User: The target is an acyl-CoA N-acyltransferase from Sordariales.

Target sequence: MAWKLRPAIDADGLAIGRIGREAFLAGGFGSFLFAPRSDDEPPTDPEEEIQWRRRRAIRRMKEGIPTLVVVDDEDTVVGFAQWERPATGDVPHHPPIASEGQKADDPPKSLNLDKMQHMFKVFDEEIGKVLGPEGHKDMWYLMLLAVDPAYQGRGVGKMLLRWGMDQAAAEGKKTFLLATVEGRPLYEKQGFKVLSEFDVYGKVNYTMLLGDL

Starting minibinder: MSRRDRIIRALSRRFGMDIADFLRHGARVPSPNARFLAFLARDFDDVDDFLEMLLDRFGLDPDADDD

Predicted complex (target, then binder):
Amino acid sequence: MAWKLRPAIDADGLAIGRIGREAFLAGGFGSFLFAPRSDDEPPTDPEEEIQWRRRRAIRRMKEGIPTLVVVDDEDTVVGFAQWERPATGDVPHHPPIASEGQKADDPPKSLNLDKMQHMFKVFDEEIGKVLGPEGHKDMWYLMLLAVDPAYQGRGVGKMLLRWGMDQAAAEGKKTFLLATVEGRPLYEKQGFKVLSEFDVYGKVNYTMLLGDL
Amino acid sequence: MSRRDRIIRALSRRFGMDIADFLRHGARVPSPNARFLAFLARDFDDVDDFLEMLLDRFGLDPDADDD
């Protein structure tokens, strides 16, 4: 089986949504971000999360967020990564102003926004602690890397990671990410170093950097 | 005071940040909530739709403190 790395297209959005949800469940974050709020609530609908992730991926592609997929010989998506380029020093666009004509959707009702808010706070505090108040603005940032569980351990993650590492190297930029316990070995094998270890909702996370501070 | 202004005021209190400034500058507003709100806002074309979603999901009444 020969893997091919290519830019994502809109048609990849559903596969990205499915794989993203599966990776999120495998990392254990789904158990506290998408859990029913009480025993009286019905089970969450997986399709709601998948479609929300699909729509976000398509919108990110339209906004020029680097999104890569790895496909097999039949063009079946088996993994994806989303990267954030270093800021050019410009002030970011207004966040509510997206693409003209693109319909907005509320986040899934099953998504616990209070827990998500806290998770972002913890991440931002830890990033600020290790990188300072500018954070990773001048770095290539790996926002998300996910591989279909059926295809893990076959070099897909490395291909996705190497793409952003190569962009950063070509520009003389560092690369930064937050790793789970499960993802850490991949990043270490590629030369990333742990800057710190921290906990959020009982899950250990690592800030990791490729390059010198 | 317009409804949008009352909503911005209520949200500014809830998130401990200047929401009007956030709507202009996004995640660069100095607040731990700025990146969280920018993450949610990315899917919205209309500011008022985004602001109403926040009111609903966080259970806020923009008129609660006005007489």
């Amino acid at each position: 089986m020969a893997w091919k790395l290519r830019p994502a297209i809109d048609a990849d959005g559903l596969a990205i949504g499915r794989i993203g949800r599966e990776a999120f469940l495998a990392g254990g974050f789904g158990s506290f971000l998408f859990a029913p709020r009480s025993d009286d609530e019905p089970p969450t609908d997986p399709e709601e999360e998948i479609q929300w992730r699909r729509r976000r991926a398509i919108r990110r592609m339209k906004e020029g967020i680097p999104t890569l997929v790895v496909v097999d010989d039949e063009d079946t998506v088996v993994g994806f990564a989303q990267w954030e380029r270093p800021a050019t020093g410009d002030v970011p666009h207004h966040p509510p102003i997206a693409s003209e004509g693109q319909k907005a959707d509320d986040p899934p009702k099953s998504l616990n926004l209070d827990k998500m808010q806290h998770m972002f706070k913890v991440f931002d505090e830890e990033i600020g602690k290790v990188l300072g108040p500018e954070g990773h603005k001048d770095m290539w940032y790996l926002m998300l890397l996910a591989v279909d569980p059926a295809y893990q351990g076959r070099g897909v993650g490395k291909m996705l990671l190497r793409w952003g590492m190569d962009q950063a190297a070509a520009e003389g930029k560092k690369t930064f990410l937050l790793a789970t316990v499960e993802g850490r070995p991949l990043y270490e094998k590629q030369g990333f170093k742990v800057l710190s270890e921290f906990d959020v909702y009982g899950k250990v996370n690592y800030t990791m950097l490729l390059g010198d501070l | 005071m317009s409804r949008r202004d009352r909503i911005i005021r209520a949200l500014s209190r809830r998130f401990g940040m200047d929401i009007a400034d956030f709507l202009r500058h996004g995640a660069r507003v100095p607040s731990p909530n700025a990146r969280f709100l920018a993450f949610l806002a990315r899917d919205f074309d209309d500011v008022d739709d985004f602001l109403e979603m926040l009111l609903d999901r966080f259970g806020l009444d923009p008129d609660a403190d006005d007489d």

Expert: All structures and binding effects here are computed predictions, not measurements.

User: Binder N33, in helix 3, hydrogen-bonds to target Q117, and loop residue F44 rests on target A104 and D106. Would N33->K with F44->N disrupt binding?

Expert: Yes, predicted binding is severely disrupted, and no reliable pose emerges. Losing either the short amide or the aromatic ring could be responsible.

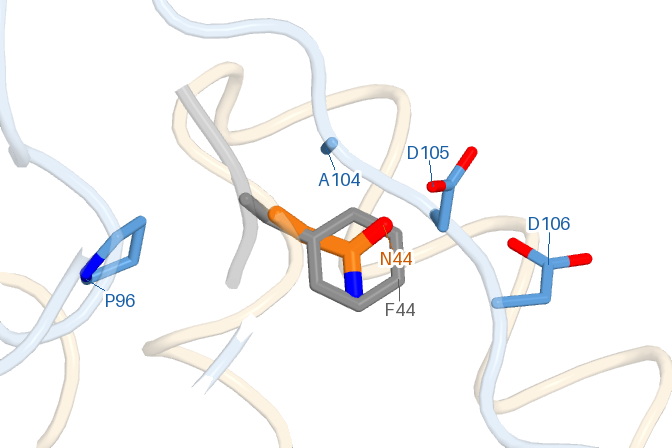
F44->N near target A104, D105 and D106, with the old side chain gray, the new one orange and target residues blue. These views use one predicted model apiece and draw its polar contacts as dashes; the description keeps to bonds found in a majority of the models.

User: F15 in binder helix 1 touches target Q117, and F36 in helix 3 lies against target L113, M116, Q117 and F120. Is the design with F15->S and F36->G predicted to bind weaker than the baseline, or stronger?

Expert: Much weaker, by prediction. The model cannot place the binder with confidence. Both swaps strip away nonpolar surface, and glycine may also loosen the helix.

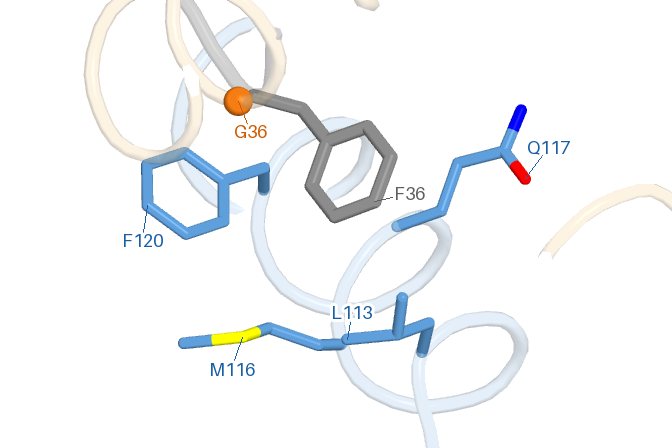
F36->G near target L113, M116, Q117 and F120.

User: M53 in binder helix 4 sits against target loop residues D106 and P107. How would M53->H change the interaction?

Expert: It is predicted to weaken it greatly, leaving no dependable pose. A rigid, polar ring probably cannot mold itself to the proline as flexible methionine does.

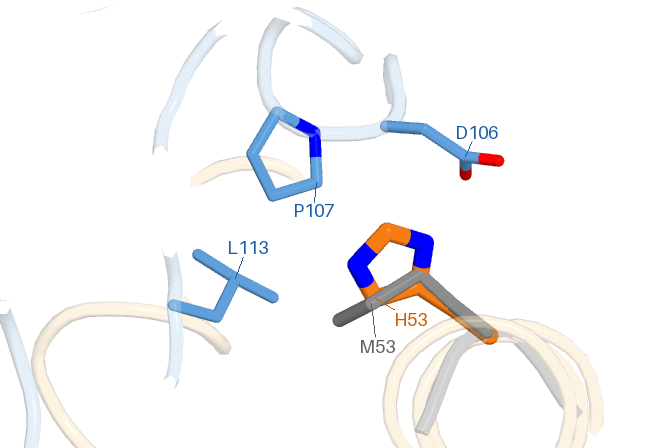
M53->H near target D106, P107 and L113.

User: F22 and R24 in binder helix 2 make no lasting target contact. Does F22->Y with R24->A do anything to binding at all?

Expert: Not really, the prediction is neutral, and the baseline stays. Neither new residue engages the target, which may explain the tolerance, though binder F36 loses touch with target L113.

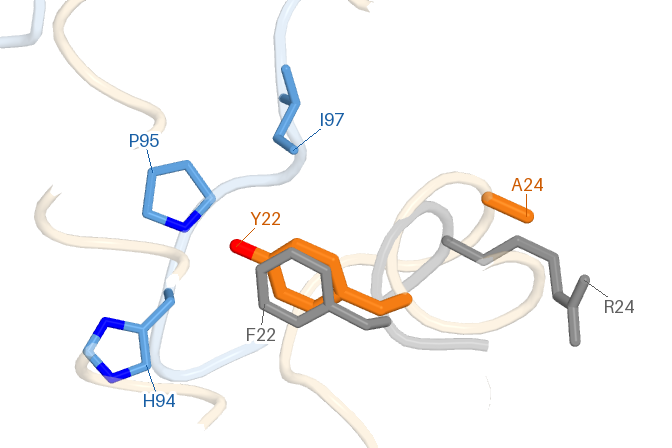
F22->Y and R24->A near target H94, P95 and I97.

User: Binder D45, in the loop after helix 3, forms a salt bridge with target R59 and touches Q102. Does D45->N help or hurt?

Expert: It helps in the prediction, and this design becomes the baseline. N45 gives up the salt bridge and settles against target A98. The contacts don't readily explain the gain, but a neutral amide may sit more comfortably beside a target loop that carries acidic residues such as E100.

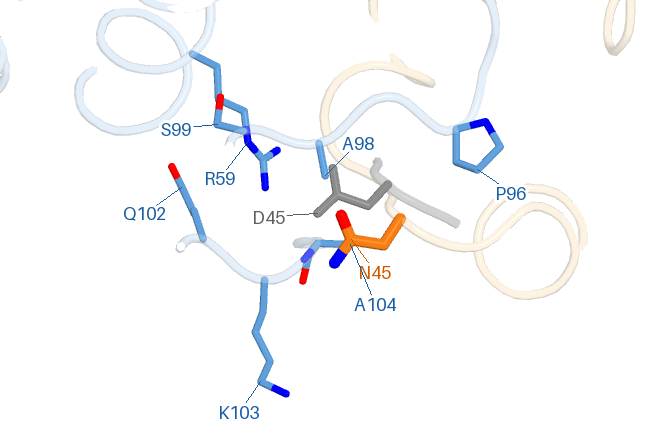
D45->N near target R59, A98 and Q102.

User: In binder helix 3, R35 leans on target F120, and F36 covers L113, M116, Q117 and F120. Determine whether R35->Q with F36->L retains, exceeds or falls short of baseline binding.

Expert: It falls far short in the prediction. Q35 only grazes target F120 and D124, and L36 no longer reaches L113. Binder P32 gains contact with target F120, K121 and D124, apparently without compensating. The smaller side chains probably cover this helix less well, though their effects cannot be separated.

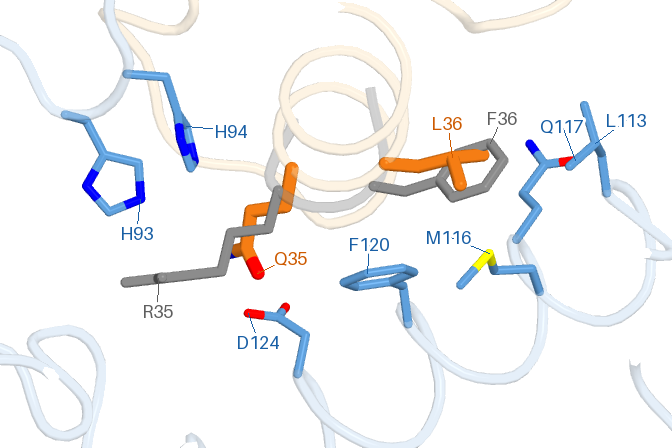
R35->Q and F36->L near target L113, M116, F120 and D124.

User: Binder F15 rests against target Q117. Would F15->H disrupt binding?

Expert: Yes, it is predicted to do so badly, with no trustworthy pose. Histidine keeps a ring but is smaller and more polar, so the position seems to need nonpolar bulk, perhaps for the binder's own fold as well.

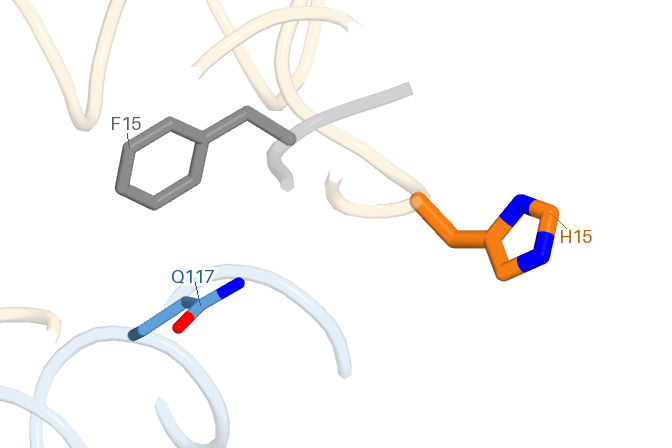
F15->H beside target Q117.

User: Binder F22 brushes target P95, and F58 in helix 4 presses on target L113 and D114. Is the design with F22->L and F58->L predicted to bind weaker or stronger?

Expert: Weaker, according to the prediction. L22 just reaches target P96, and L58 keeps only faint contact with L113 and D114. The pose shifts, bringing binder L23 onto target I97 and taking binder N45 off target A98. Shrinking both rings may change how the binder's helices seat.

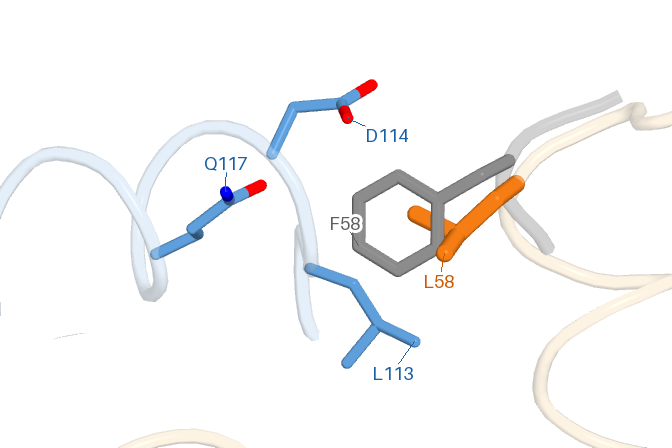
F58->L near target L113, D114 and Q117.

User: Binder loop residue R28 touches target P92 and lies near the like-charged K137. D43 in helix 3 forms a salt bridge with target R56 and hydrogen bonds with W52 and the D105 backbone. How would R28->Q with D43->K change the interaction?

Expert: It is expected to weaken it sharply, and no convincing pose appears. Lysine facing target R56 would turn attraction into repulsion, although this pair alone cannot assign the blame.

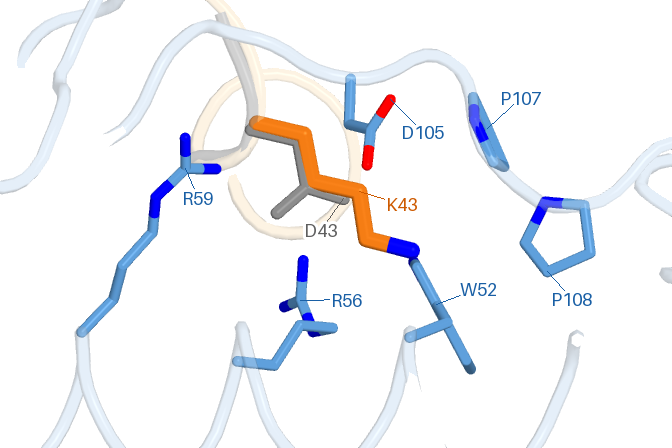
D43->K near target W52, R56 and D105.

User: Binder F58 contacts target L113 and D114. Does F58->L alone do anything to binding?

Expert: Not really, it is predicted to be neutral, so the baseline keeps F58. L58 only skims those residues, while binder F22 gains target P96 and binder N45 loses target A98. The ring at 58 seems dispensable, which points to F22->L, or the combination, as the cause of the earlier drop.

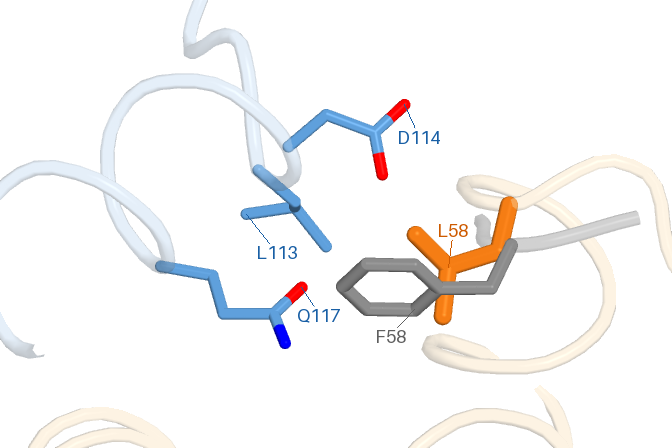
F58->L beside target L113 and D114.

User: Binder F36 nestles among target L113, M116, Q117 and F120. Does F36->Y help or hurt?

Expert: It hurts heavily in the prediction, with no settled pose. The added hydroxyl may be crowded or buried without a partner. Designs with glycine or leucine here also fare poorly, albeit alongside other swaps, consistent with a snug site suited to phenylalanine.

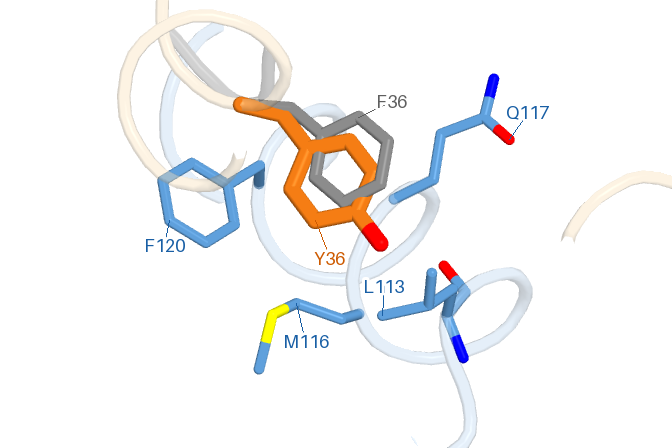
F36->Y among target L113, M116, Q117 and F120.

User: P32, at the start of binder helix 3, lightly touches target K121 and D124. Determine whether P32->R retains, exceeds or falls short of baseline binding.

Expert: It is predicted to fall far short, and the binder's placement becomes uncertain. Such light contacts hardly explain that. Proline may help start the helix, or arginine may crowd the target and repel its K121.

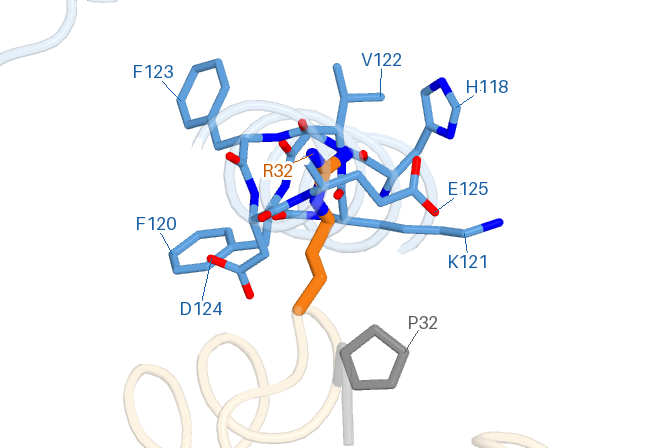
P32->R near target F120, K121 and D124.

User: Binder D43 pairs with target R56 and hydrogen-bonds to W52 and the D105 backbone. Would D43->K alone disrupt binding?

Expert: Yes, predicted binding collapses, with no credible pose. This swap is thus enough to account for the earlier loss alongside R28->Q. Lysine probably both repels target R56 and forfeits the hydrogen bond accepted from W52.

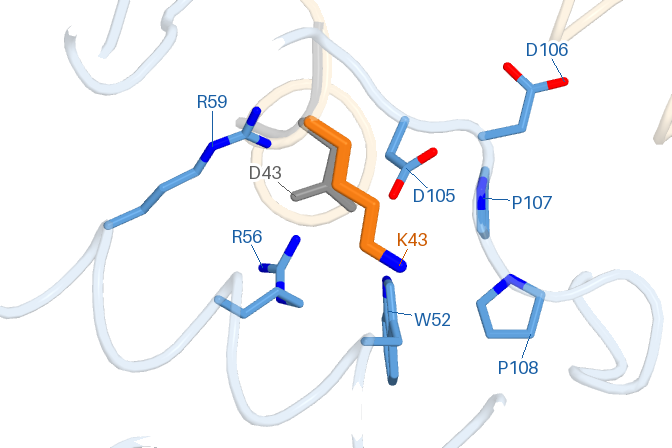
D43->K beside target W52, R56 and D105.

User: R14 in binder helix 1 makes a salt bridge with target D114 and a hydrogen bond with Q117. Is the R14->M design expected to bind weaker or stronger?

Expert: Far weaker in the prediction, and no clear pose is found. Methionine offers length but cannot supply either polar interaction, suggesting that arginine's charged tip is what matters.

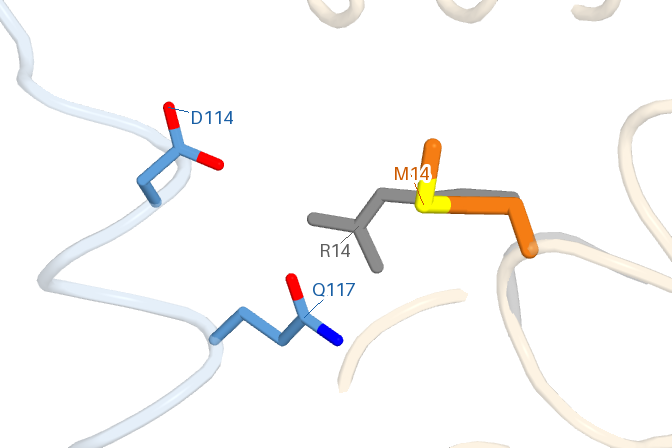
R14->M near target D114 and Q117.

User: In the current baseline, binder R24 has a backbone hydrogen bond with target H94. How would R24->S change the interaction?

Expert: It isn't expected to change it, and the baseline stands. S24 makes only glancing contact with target H93 and P95. As with alanine earlier, the long basic side chain appears unnecessary.

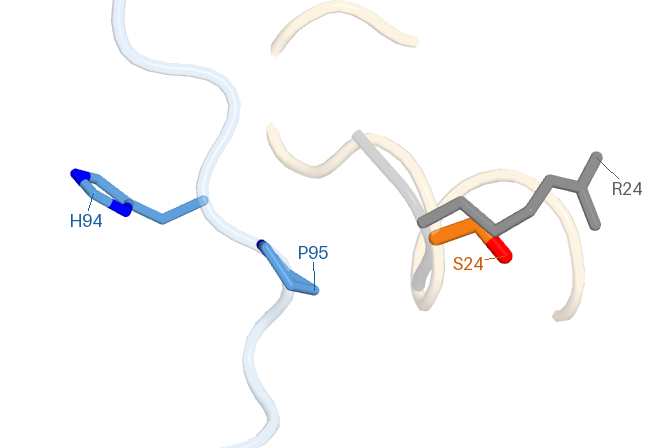
R24->S near target H94 and P95.

User: Binder loop residue D46 has no persistent target contact. Does D46->V do anything to binding at all?

Expert: Yes, it greatly weakens predicted binding, leaving the pose unresolved. Target contacts don't explain this. Aspartate just before a helix often caps it, so valine may unsettle the start of binder helix 4.

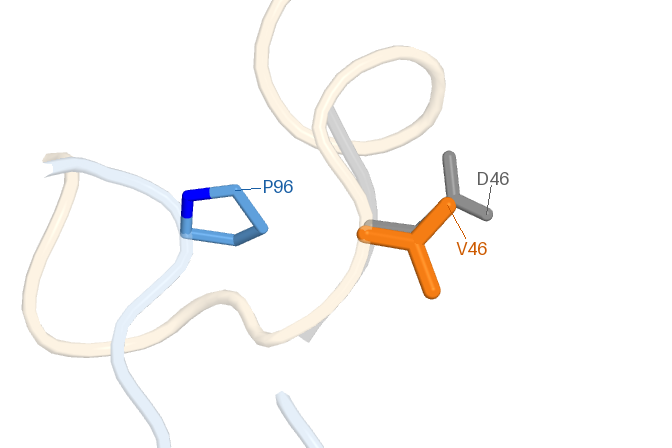
D46->V near target P96.

User: Binder R24 has its backbone hydrogen bond with target H94, while R28 touches target P92 near K137. Does R24->E with R28->A help or hurt?

Expert: It helps, by prediction, and both swaps join D45->N in the baseline. E24 sits lightly by target H94 and P95, and A28 tucks against H93. Binder F22 now meets target P96 and binder V47 and F50 meet target I97, while N45 leaves A98. Removing positive charge near target K137 and making room for the loop may allow closer packing, but neither swap can take the credit alone.

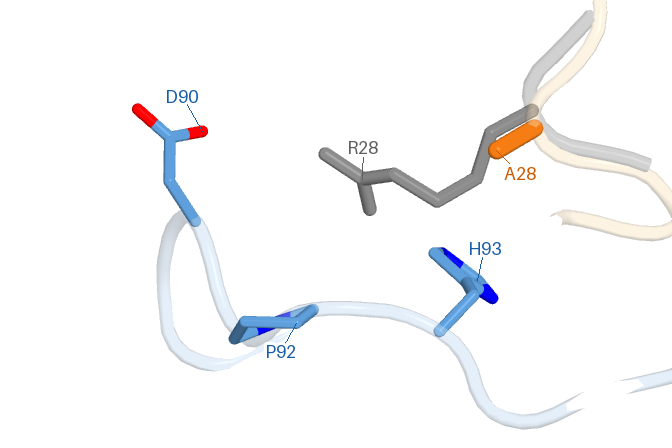
R28->A near target D90, P92 and H93.

User: R42 in binder helix 3 forms a salt bridge with target E63 and a backbone hydrogen bond with R59, close to R60. R57 in helix 4 hydrogen-bonds to the backbone of target P107, P108 and L111 and touches K109 and L113, close to R37. Determine whether R42->Y with R57->F retains, exceeds or falls short of baseline binding.

Expert: It falls far short in the prediction, with no reliable pose. The rings would relieve like-charge repulsion, but losing the salt bridge and arginine's hydrogen bonds to the target backbone probably costs much more. Either swap could dominate.

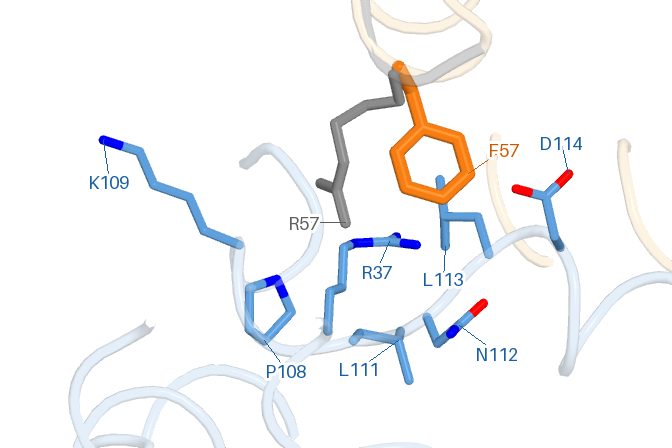
R57->F near target R37, P108, L111 and L113.

User: Which design is best overall?

Expert: The one carrying R24->E, R28->A and D45->N. It is predicted to bind far better than the start, with a confidently modelled interface in which binder N45 hydrogen-bonds to target R59.

Final sequence: MSRRDRIIRALSRRFGMDIADFLEHGAAVPSPNARFLAFLARDFNDVDDFLEMLLDRFGLDPDADDD

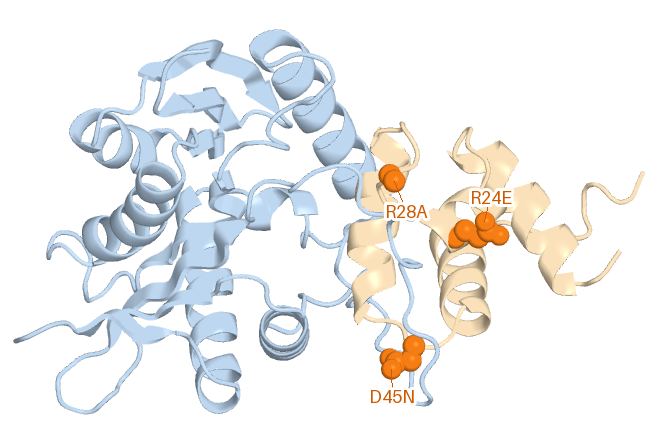
The final complex, with the target pale blue, the binder pale orange and side chains that differ from the start as orange spheres.

User: What does this target want from a binder?

Expert: The predictions favor a nonpolar center ringed by matched polar groups. Binder F36 covers target L113, M116 and F120, supported by F39 and L40, which go untested. Nearby, target D114 and Q117 suit arginine at binder position 14 and phenylalanine at 15. Target W52 and R56 favor an acid at 43, and target D106 and P107 favor flexible, nonpolar methionine at 53. Binder N33, R35, R42, F44 and R57 also make contacts that look worth keeping, though they change only in pairs.

Along the target loop from H93 to I97, the predictions favor nonpolar packing, with glutamate at binder 24 and alanine at 28 taken together. Neutral asparagine is preferred to aspartate at 45, and positions 24 and 58 tolerate smaller side chains.

They argue against polar rings at binder 15, 36 or 53, a positive charge at 43 and a nonpolar residue at 14. They also favor keeping binder P32 and D46, which may shape the helices despite making little or no target contact.